# Side-chain replacements in an antibody Fv against a phage gp6-like connector protein

The binder covers a largely helical surface of the phage gp6-like head-tail connector protein from Lactobacillaceae, where leucine and methionine side chains lie among polar and charged ones. It is an antibody Fv with heavy (HC) and light (LC) variable domains, numbered sequentially along each chain. Residues without an HC or LC label belong to the target.

Target sequence: MTVNPTELMDELHIDQSPTELTTVTNLINEATEIVNHSVSSTETQYQASSIYDLAIKTLATQLYYDRELSKGMSAGLLMMLDQLQGMVSGSDPDGT

Starting Fv: VH: QVQLQESGPGLVAPSQSLSITCTVSGFSHIYYVINWVRQPPGKGLEWLGMIFRNGQTFYNSALKSRLSISKDNSKSQVFLKMNSLHTDDTARYYCARAVYFAIEYWGQGTTVTVSS VL: DIVLTQSPASLSASVGETVTITCRASGNIFREVAWYQQKQGKSPQLLVYYASNLADGVPSRFSGSGSGTQYSLKINSLQPDDFGSYYCQHYGSPHTFGGGTKLEIK

Co-folded model of the target and the binder:
Amino acid sequence: MTVNPTELMDELHIDQSPTELTTVTNLINEATEIVNHSVSSTETQYQASSIYDLAIKTLATQLYYDRELSKGMSAGLLMMLDQLQGMVSGSDPDGT
Amino acid sequence: QVQLQESGPGLVAPSQSLSITCTVSGFSHIYYVINWVRQPPGKGLEWLGMIFRNGQTFYNSALKSRLSISKDNSKSQVFLKMNSLHTDDTARYYCARAVYFAIEYWGQGTTVTVSS
Amino acid sequence: DIVLTQSPASLSASVGETVTITCRASGNIFREVAWYQQKQGKSPQLLVYYASNLADGVPSRFSGSGSGTQYSLKINSLQPDDFGSYYCQHYGSPHTFGGGTKLEIK
């Protein structure tokens, strides 16, 4: 797990109750699966990027406040996902 | 060595169209999110729109009907078009590359004056 | 659309002072906030992203904080090079800048 649940809760000013810790942990796991599916690659080098952790934190935060994503993913999150997709071999602009 | 260079018309009459070209150098990084931002003289920054690596575009809702952003990756160029110009569109226009969701690399900007 | 209200609009301070600039959003912006510095006649430069992460090369006397609708940029021990304009930016939906804060030498 690359994103620390208690750190995210501190950033969001969420009380560190056992119930909230369980909720946030589950949302981070769900967000991780969604981000991984969005990139949809057997290559995992994108997971070492700081963009990866920020995308997970951003999505988990949106799910915490709007579990149905009634307004869709934010433009900022979509921008991060676009960049992560660009990091896999079919999208590498360096061509090495 | 990523560099962005804006090239625009300088002076344009009201009601006409503006076209600005952003040329990106540092070729290994041509697949980025490019933002357009303007700044009227003595005023603050105004976000205009952006184009994603995959070609998806987003626009400032107040200006959306007048804006078009496109790109040509083979020439490392991104284009801004704005129709139906007003004198209020007088500004310095920047293209800028986002890293993550933040705008980290900015061009020098090009000044466009809309005047009769 | 999210509206960012940045305050103060202008601020005079002396070298060595500590200042805080605030950015209030009309709704929760979920830490999708960046801060930029713009010196007179120059392009903006990124200072902070994700509310509190310092961009590469930014001195540690700069710090960002906040959550929900309230965000701040703090500059400890002002240096002569810090005078200029500062902008917060939300990049979630839609992208928008705050009105700016002009920081001038007293």
């Amino acid at each position: 797990m690359t994103v620390n649940p208690t750190e995210l809760m501190d950033e969001l000013h969420i009380d560190q109750s056992p119930t909230e810790l369980t909720t946030v942990t589950n949302l981070i796991n769900e967000a991780t699966e969604i981000v991984n599916h969005s990139v949809s690659s057997t290559e995992t080098q994108y997971q070492a990027s700081s963009i990866y952790d920020l995308a997970i934190k951003t999505l988990a935060t949106q799910l915490y406040y709007d579990r149905e994503l009634s307004k869709g993913m934010s433009a900022g999150l979509l921008m991060m996902l676009d960049q992560l997709q660009g990091m896999v071999s079919g999208s590498d602009p360096d061509g090495t | 060595q990523v560099q962005l260079q804006e090239s625009g018309p300088g002076l344009v009459a009201p009601s006409q169209s503006l076209s600005i070209t952003c040329t990106v150098s540092g070729f290994s990084h041509i697949y980025y999110v490019i933002n357009w931002v303007r700044q009227p003289p003595g005023k603050g920054l105004e976000w205009l729109g952006m184009i994603f690596r995959n070609g998806q575009t987003f626009y400032n809702s107040a200006l959306k009907s007048r804006l078009s952003i496109s790109k040509d990756n083979s020439k490392s160029q991104v284009f801004l078009k704005m129709n139906s110009l007003h004198t209020d569109d007088t500004a310095r226009y920047y293209c800028a590359r986002a890293v993550y969701f933040a705008i980290e690399y900015w061009g020098q900007g090009t000044t466009v004056t809309v005047s009769s | 659309d999210i509206v960012l209200t940045q305050s103060p609009a202008s601020l005079s301070a002396s070298v060595g002072e500590t200042v805080t600039i605030t950015c209030r959003a009309s709704g929760n912006i979920f830490r999708e906030v960046a801060w930029y510095q713009q010196k007179q006649g120059k392009s903006p430069q990124l200072l902070v992203y994700y509310a509190s992460n310092l961009a590469d090369g930014v001195p540690s006397r700069f710090s960002g904080s906040g959550s929900g609708t309230q965000y701040s940029l703090k500059i400890n021990s002002l240096q002569p090079d810090d005078f200029g304009s500062y902008y917060c930016q939300h990049y979630g939906s839609p992208h928008t800048f705050g009105g700016g804060t002009k920081l001038e030498i007293k």

All structures and binding effects described here are computed, not measured. Each design is built from, and compared with, the best one so far, called the baseline.

## HC His29→Asn

Next to the starting baseline, the HC His29→Asn variant is predicted to bind about equally well. The histidine, in CDR-H1, only grazes Asp94, and asparagine makes no lasting contact, so little seems to be at stake here. The baseline is unchanged.

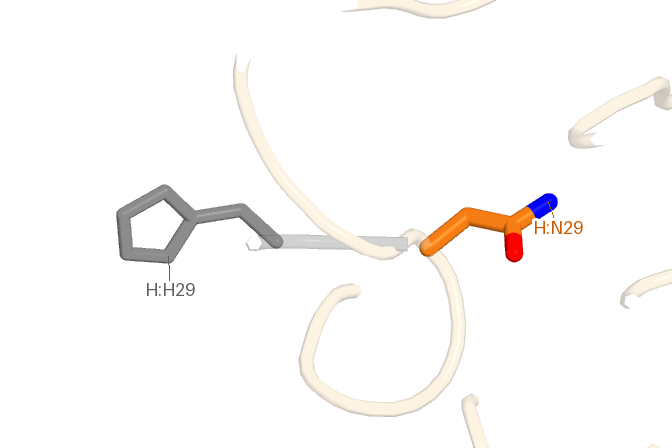
HC His29→Asn, with the old binder overlaid on the new pose and no target residue near enough to draw; close-ups show old side chains in gray, new ones in orange and target residues in blue. The close-ups each come from a single predicted structure, whose polar contacts are dashed; the text counts only contacts that most of the models share.

## LC Glu32→Gln

LC Glu32→Gln gives a far worse predicted binder and is discarded. The CDR-L1 glutamate rests against Thr58 and hydrogen-bonds to Ser74, whereas the variant cannot be placed reliably on the target. Glutamine has nearly the same shape but no charge, which suggests that the carboxylate, a stronger hydrogen-bond acceptor, matters.

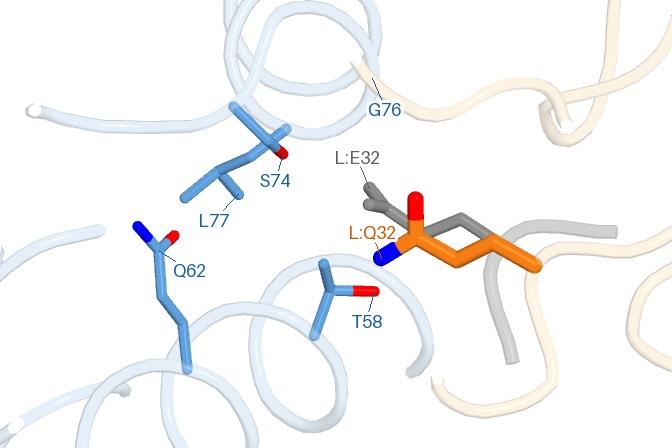
LC Glu32→Gln with Thr58, Gln62, Ser74, Gly76 and Leu77.

## HC Ser28→Ile/LC Arg31→Lys

HC Ser28→Ile/LC Arg31→Lys is expected to weaken the complex greatly and is not kept. HC Ser28 has no stable target contact, while LC Arg31 lies against Glu11 and Leu12. No dependable pose emerges for the variant. Lysine keeps the charge but lacks the flat guanidinium group, a plausible cause, although the two replacements cannot be separated.

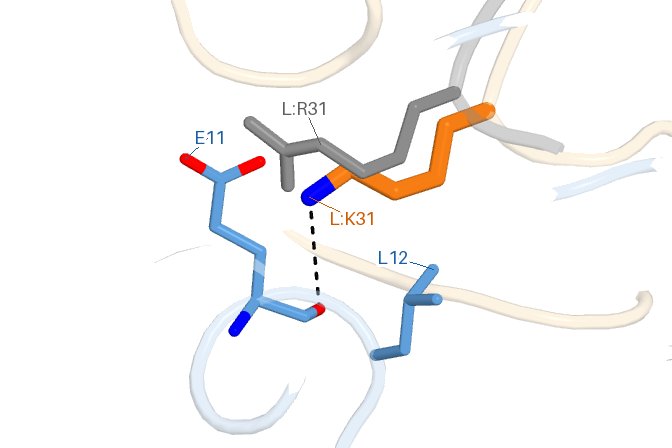
LC Arg31→Lys with Glu11 and Leu12.

## HC Val99→Gly/LC Glu32→Met

Relative to the baseline, HC Val99→Gly/LC Glu32→Met is predicted to bind far worse. HC Val99 only brushes Gln83, but glycine could loosen CDR-H3, and methionine cannot reproduce the carboxylate's bond to Ser74. The binding mode is again uncertain, consistent with a need for LC Glu32, though either replacement may contribute. Both are dropped.

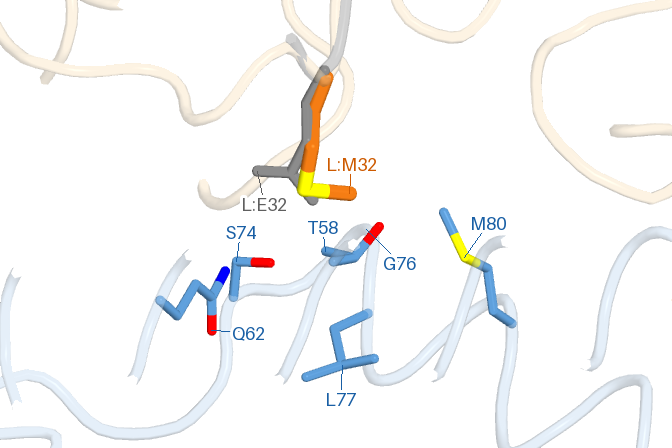
LC Glu32→Met with Thr58, Gln62, Ser74, Gly76, Leu77 and Met80.

## LC Phe30→Thr

LC Phe30→Thr brings essentially no change in predicted binding, so the baseline stands. The phenylalanine contacts Thr61 and Tyr65; threonine contacts Thr61 and Gln62. Elsewhere, LC Glu32 gains a hydrogen bond to the Gly76 backbone, HC Tyr31 reaches Gly86, and HC Asn54 loses a bond to Asp82. An aromatic ring appears dispensable here.

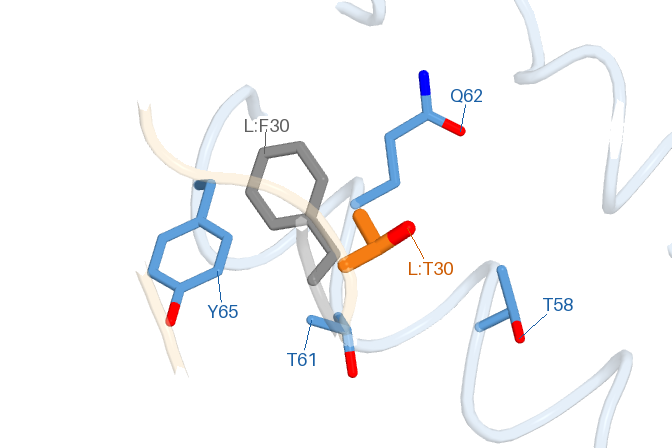
LC Phe30→Thr with Thr58, Thr61, Gln62 and Tyr65.

## HC Tyr31→Asn

HC Tyr31→Asn is expected to strengthen the complex and becomes the baseline. Neither the large aromatic nor the small polar residue holds a persistent target contact at this CDR-H1 position in these models, so the contacts do not explain the gain.

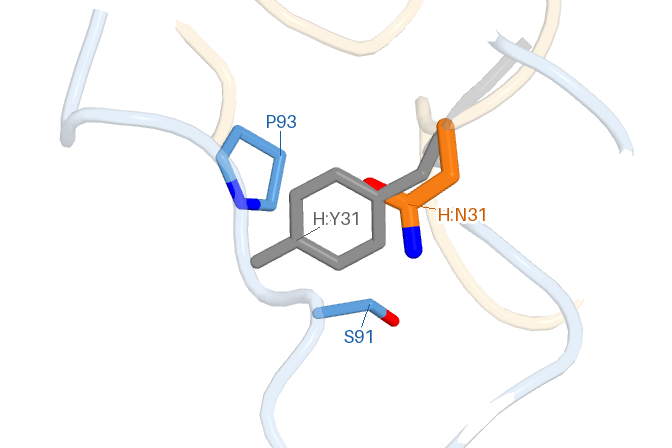
HC Tyr31→Asn with Ser91 and Pro93.

## HC Val33→Thr/HC Arg53→Ser

Against the new baseline, HC Val33→Thr/HC Arg53→Ser is predicted to bind far worse and is set aside. Threonine keeps the valine's contact with Met79 but not with Gln83. In CDR-H2, the arginine forms a salt bridge with Asp82 and lies along Gln85 and Gly86; serine offers only hydrogen bonds to Asp82. Neighboring HC Asn54 also lets go of Asp82. Disruption of this polar cluster is the likeliest explanation.

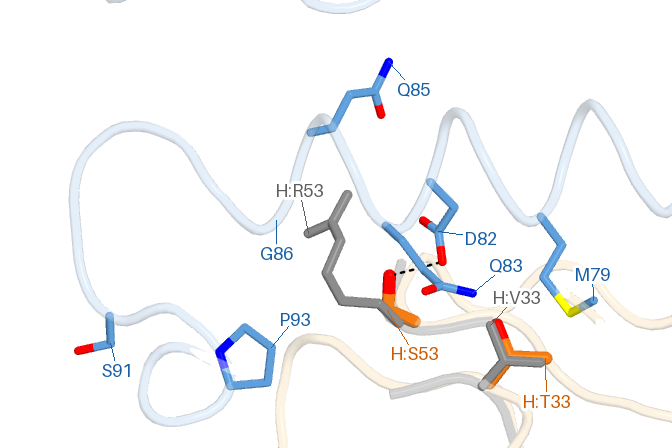
HC Val33→Thr/HC Arg53→Ser with target residues including Met79, Asp82, Gln83, Gln85 and Gly86.

## HC Ile30→Thr/LC Phe30→Leu

HC Ile30→Thr/LC Phe30→Leu yields about the same predicted binding and is not adopted. HC position 30 makes no steady contact with either side chain. On the LC, leucine touches Thr61, Gln62 and Tyr65, just as phenylalanine does in this baseline, again suggesting a tolerant site.

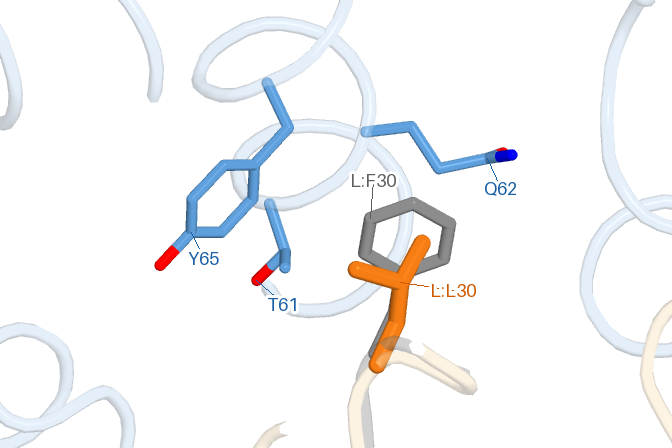
LC Phe30→Leu with Thr61, Gln62 and Tyr65.

## LC Tyr50→Glu/LC His95→Val

LC Tyr50→Glu/LC His95→Val is expected to weaken the complex, and the baseline is retained. The CDR-L2 tyrosine covers Leu54 and Lys57, whereas glutamate only skims Leu54 and Thr58. Valine gives up the histidine's marginal contact with Ala75, and LC Ser67 loses its hydrogen bond to His13. A carboxylate is probably a poor substitute for a ring over this partly nonpolar patch.

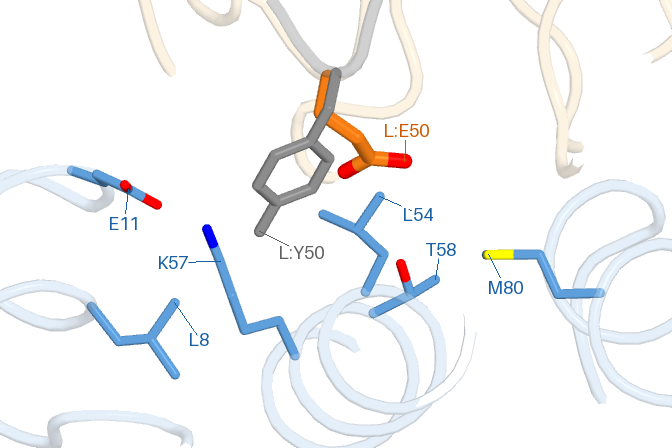
LC Tyr50→Glu with Leu8, Glu11, Leu54, Lys57, Thr58 and Met80.

## HC Val33→Thr/HC Phe101→Val

Compared with the baseline, HC Val33→Thr/HC Phe101→Val is predicted to bind better, and both replacements are carried forward. Threonine again retains Met79 and loses Gln83. In CDR-H3, phenylalanine contacts Leu54, while the smaller valine nestles against Gly76, Met79 and Met80. A compact hydrophobe may fit this helix better, though neither replacement is tested alone. The result also points to HC Arg53→Ser as the more likely liability in the earlier pairing.

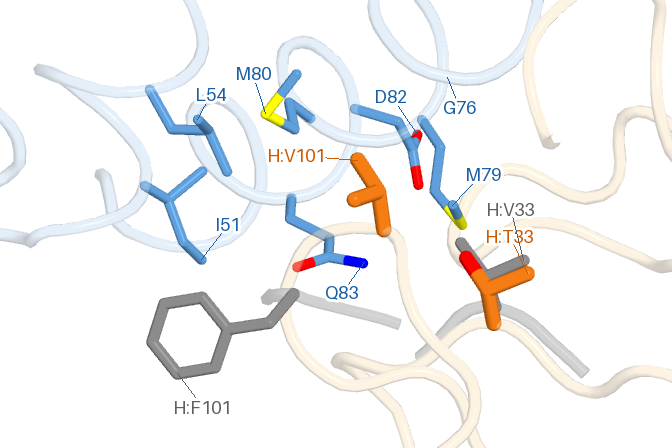
HC Val33→Thr/HC Phe101→Val with target residues including Leu54, Gly76, Met79, Met80 and Gln83.

## HC Phe52→Leu/LC Phe30→Glu

HC Phe52→Leu/LC Phe30→Glu makes a better predicted binder and is the next baseline. Leucine keeps the ring's contacts with Met79 and Asp82 but releases Leu78. Glutamate keeps Thr61 and Tyr65 but releases Gln62. Meanwhile, HC Met50 reaches Met79 and LC Ser67 settles against His13. Less bulk may let neighboring residues approach the target, but the gain cannot be assigned to either replacement.

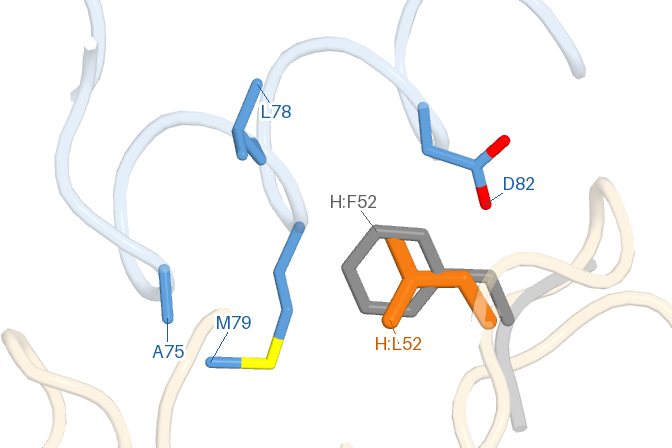
HC Phe52→Leu with Ala75, Leu78, Met79 and Asp82.

## HC Phe58→Tyr/LC Arg31→His

HC Phe58→Tyr/LC Arg31→His is expected to weaken the complex and is not retained. Both aromatics at HC position 58 make only glancing contact. Histidine preserves the arginine's hydrogen bond to the Glu11 backbone and its contact with Leu12, but no longer lies against Glu11. The LC Glu30–Thr61 and LC Ser67–Leu12 contacts also lapse. The shorter, mostly neutral histidine may suit this acidic site less well.

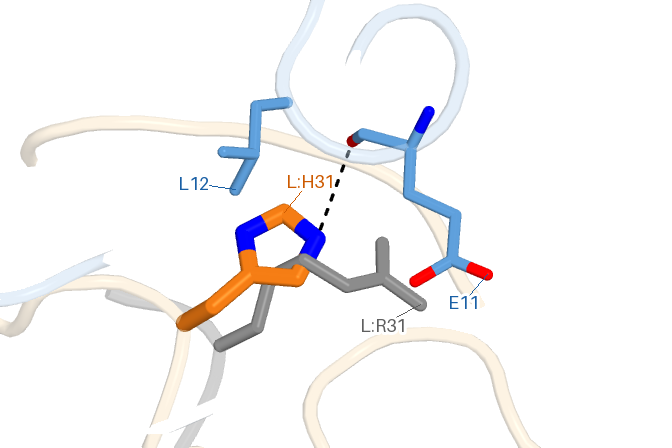
LC Arg31→His with Glu11 and Leu12.

## LC Asn28→Ser/LC Tyr50→Thr

Next to the baseline, the LC Asn28→Ser/LC Tyr50→Thr variant is predicted to bind far worse and is dropped. Serine forfeits only a faint contact with Tyr65. The tyrosine, which in this baseline also hydrogen-bonds to Glu11, spans Leu54 and Lys57, while threonine reaches Leu54 alone. That shorter reach is the more probable cause.

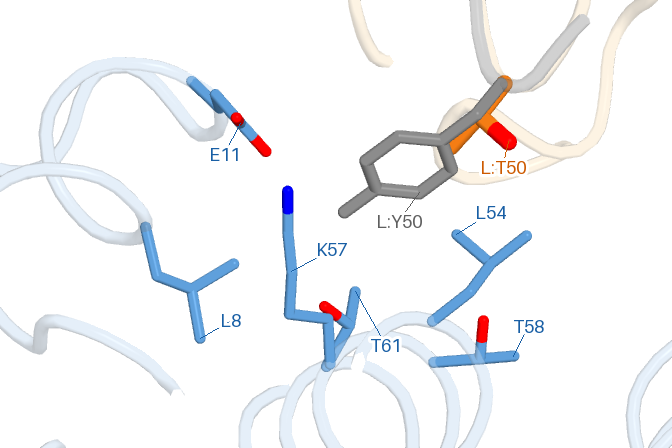
LC Tyr50→Thr with Leu8, Glu11, Leu54, Lys57, Thr58 and Thr61.

## HC Val101→Phe/LC Arg31→Asn

HC Val101→Phe/LC Arg31→Asn produces a far worse predicted binder, leaving the baseline in place. The restored phenylalanine keeps Met79 and Met80 but exchanges Gly76 for Leu54, and HC Met50 leaves Met79. Asparagine, like histidine, keeps the Glu11 backbone bond and Leu12 but loses the packing with Glu11. New hydrogen bonds elsewhere, to Thr61, Gln83 and Asp94, do not compensate. Both ring bulk and lost charge may contribute.

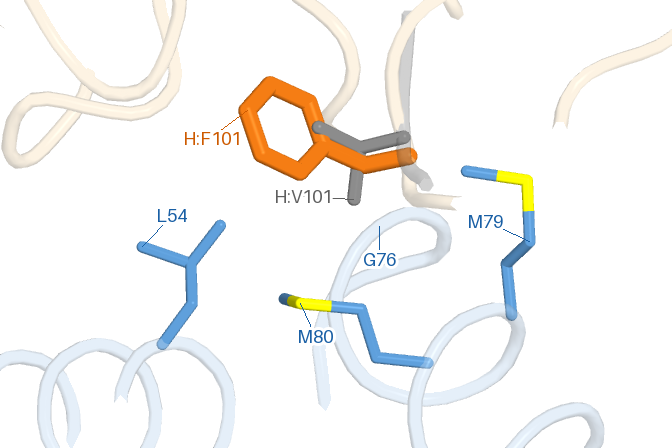
HC Val101→Phe with Leu54, Gly76, Met79 and Met80.

## LC Arg31→His/LC Tyr50→Asp

LC Arg31→His/LC Tyr50→Asp is expected to weaken the complex and is discarded. This time histidine retains all of the arginine's contacts, though probably not its charge. Aspartate touches Leu54 and forms a salt bridge with Lys57, but puts a negative charge beside Glu11, where tyrosine makes a hydrogen bond. Repulsion and the missing ring may outweigh the new ion pair.

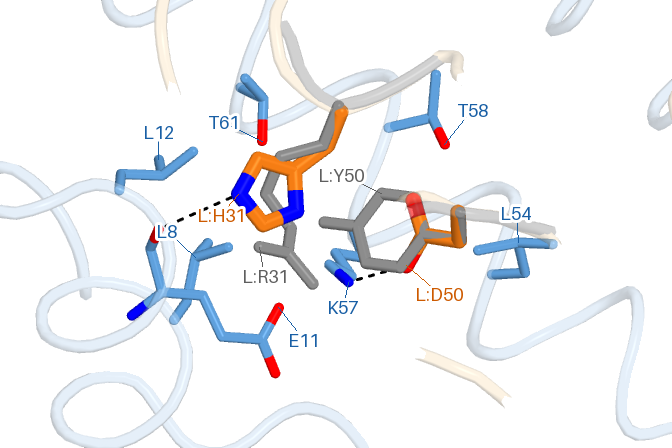
LC Arg31→His/LC Tyr50→Asp with target residues including Glu11, Leu12, Leu54 and Lys57.

## HC Asn54→Lys/LC Tyr50→Met

Relative to the baseline, HC Asn54→Lys/LC Tyr50→Met is predicted to bind worse and is not kept. Lysine stays against Asp82 and retains the backbone hydrogen bond, but loses the asparagine's side-chain bond without forming a salt bridge. Methionine only grazes Leu54 and Thr58, abandoning Glu11 and Lys57. Hydrophobicity alone does not seem to replace the tyrosine, although either loss could be responsible.

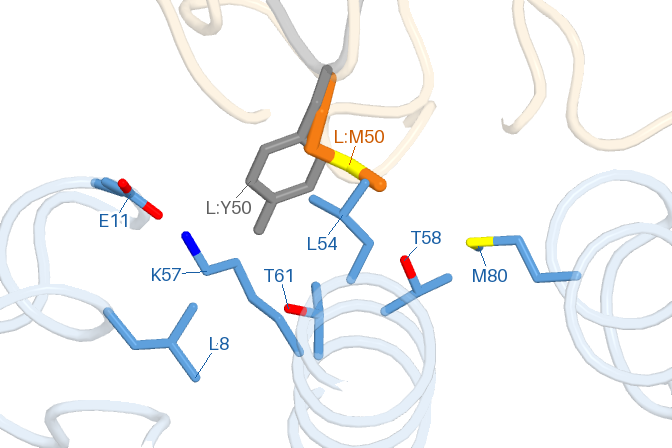
LC Tyr50→Met with target residues including Glu11, Leu54, Lys57 and Thr58.

## HC Leu52→His/LC Tyr91→Thr

HC Leu52→His/LC Tyr91→Thr gives a far worse predicted binder and is discarded. The leucine lies against Met79 and Asp82, and the CDR-L3 tyrosine makes a backbone-to-backbone hydrogen bond with Gly76. The variant has no reliable modelled pose. Polar histidine may sit poorly against Met79, or threonine may alter the loop that presents the backbone.

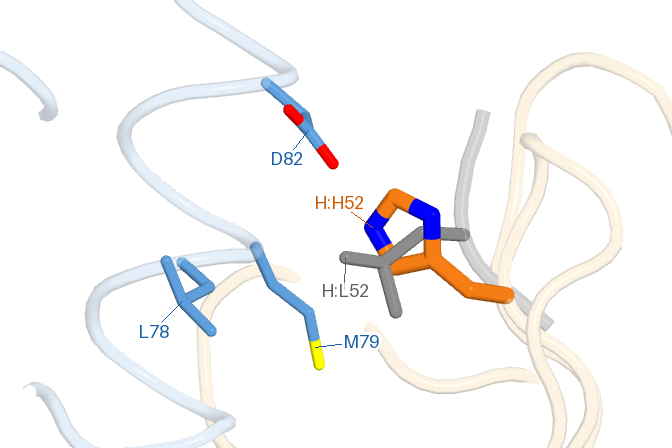
HC Leu52→His with Leu78, Met79 and Asp82.

## The resulting Fv

The best design overall carries HC Tyr31→Asn/HC Val33→Thr/HC Phe52→Leu/HC Phe101→Val/LC Phe30→Glu. It is predicted to bind far better than the starting Fv, and its interface is modelled with confidence. In this final model, HC Asn31 makes a backbone hydrogen bond to Gln83.

Final Fv: VH: QVQLQESGPGLVAPSQSLSITCTVSGFSHINYTINWVRQPPGKGLEWLGMILRNGQTFYNSALKSRLSISKDNSKSQVFLKMNSLHTDDTARYYCARAVYVAIEYWGQGTTVTVSS VL: DIVLTQSPASLSASVGETVTITCRASGNIEREVAWYQQKQGKSPQLLVYYASNLADGVPSRFSGSGSGTQYSLKINSLQPDDFGSYYCQHYGSPHTFGGGTKLEIK

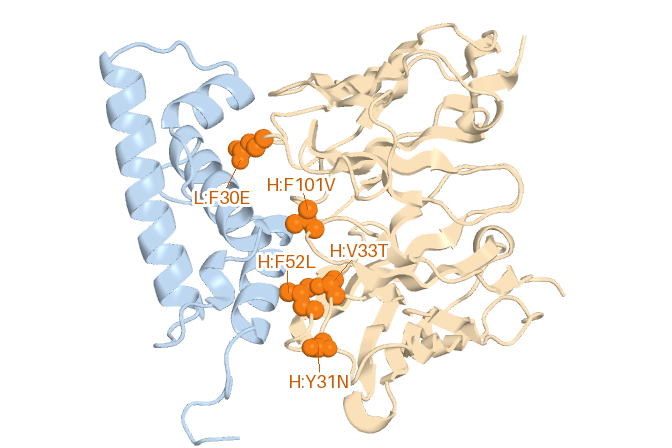
The whole final complex, with the target in pale blue, the binder in pale orange and side chains that differ from the start as orange spheres.

## What the predictions favor at this surface

Around Met79, the predictions favor medium-sized or compact, mostly nonpolar side chains: HC Thr33, HC Met50, HC Leu52 and HC Val101. Beside them, Asp82 is best served by the salt bridge of HC Arg53 and the hydrogen bonds of HC Asn54.

The Ser74–Gly76 stretch calls for precise polar partners, namely the LC Glu32 carboxylate and the backbones of LC Tyr91 and LC Gly92. The patch formed by Glu11, Leu12, Leu54 and Lys57 favors a long cation at LC Arg31 and a hydroxyl-bearing ring at LC Tyr50. LC position 30 is permissive, accepting threonine, leucine or glutamate in place of phenylalanine.

The predictions argue against neutralizing LC Glu32, shortening HC Arg53 or LC Arg31, placing small, acidic or flexible residues at LC position 50, and returning a bulky ring to HC position 101. Only the first of these rests on an isolated replacement; the others are inferred from paired ones.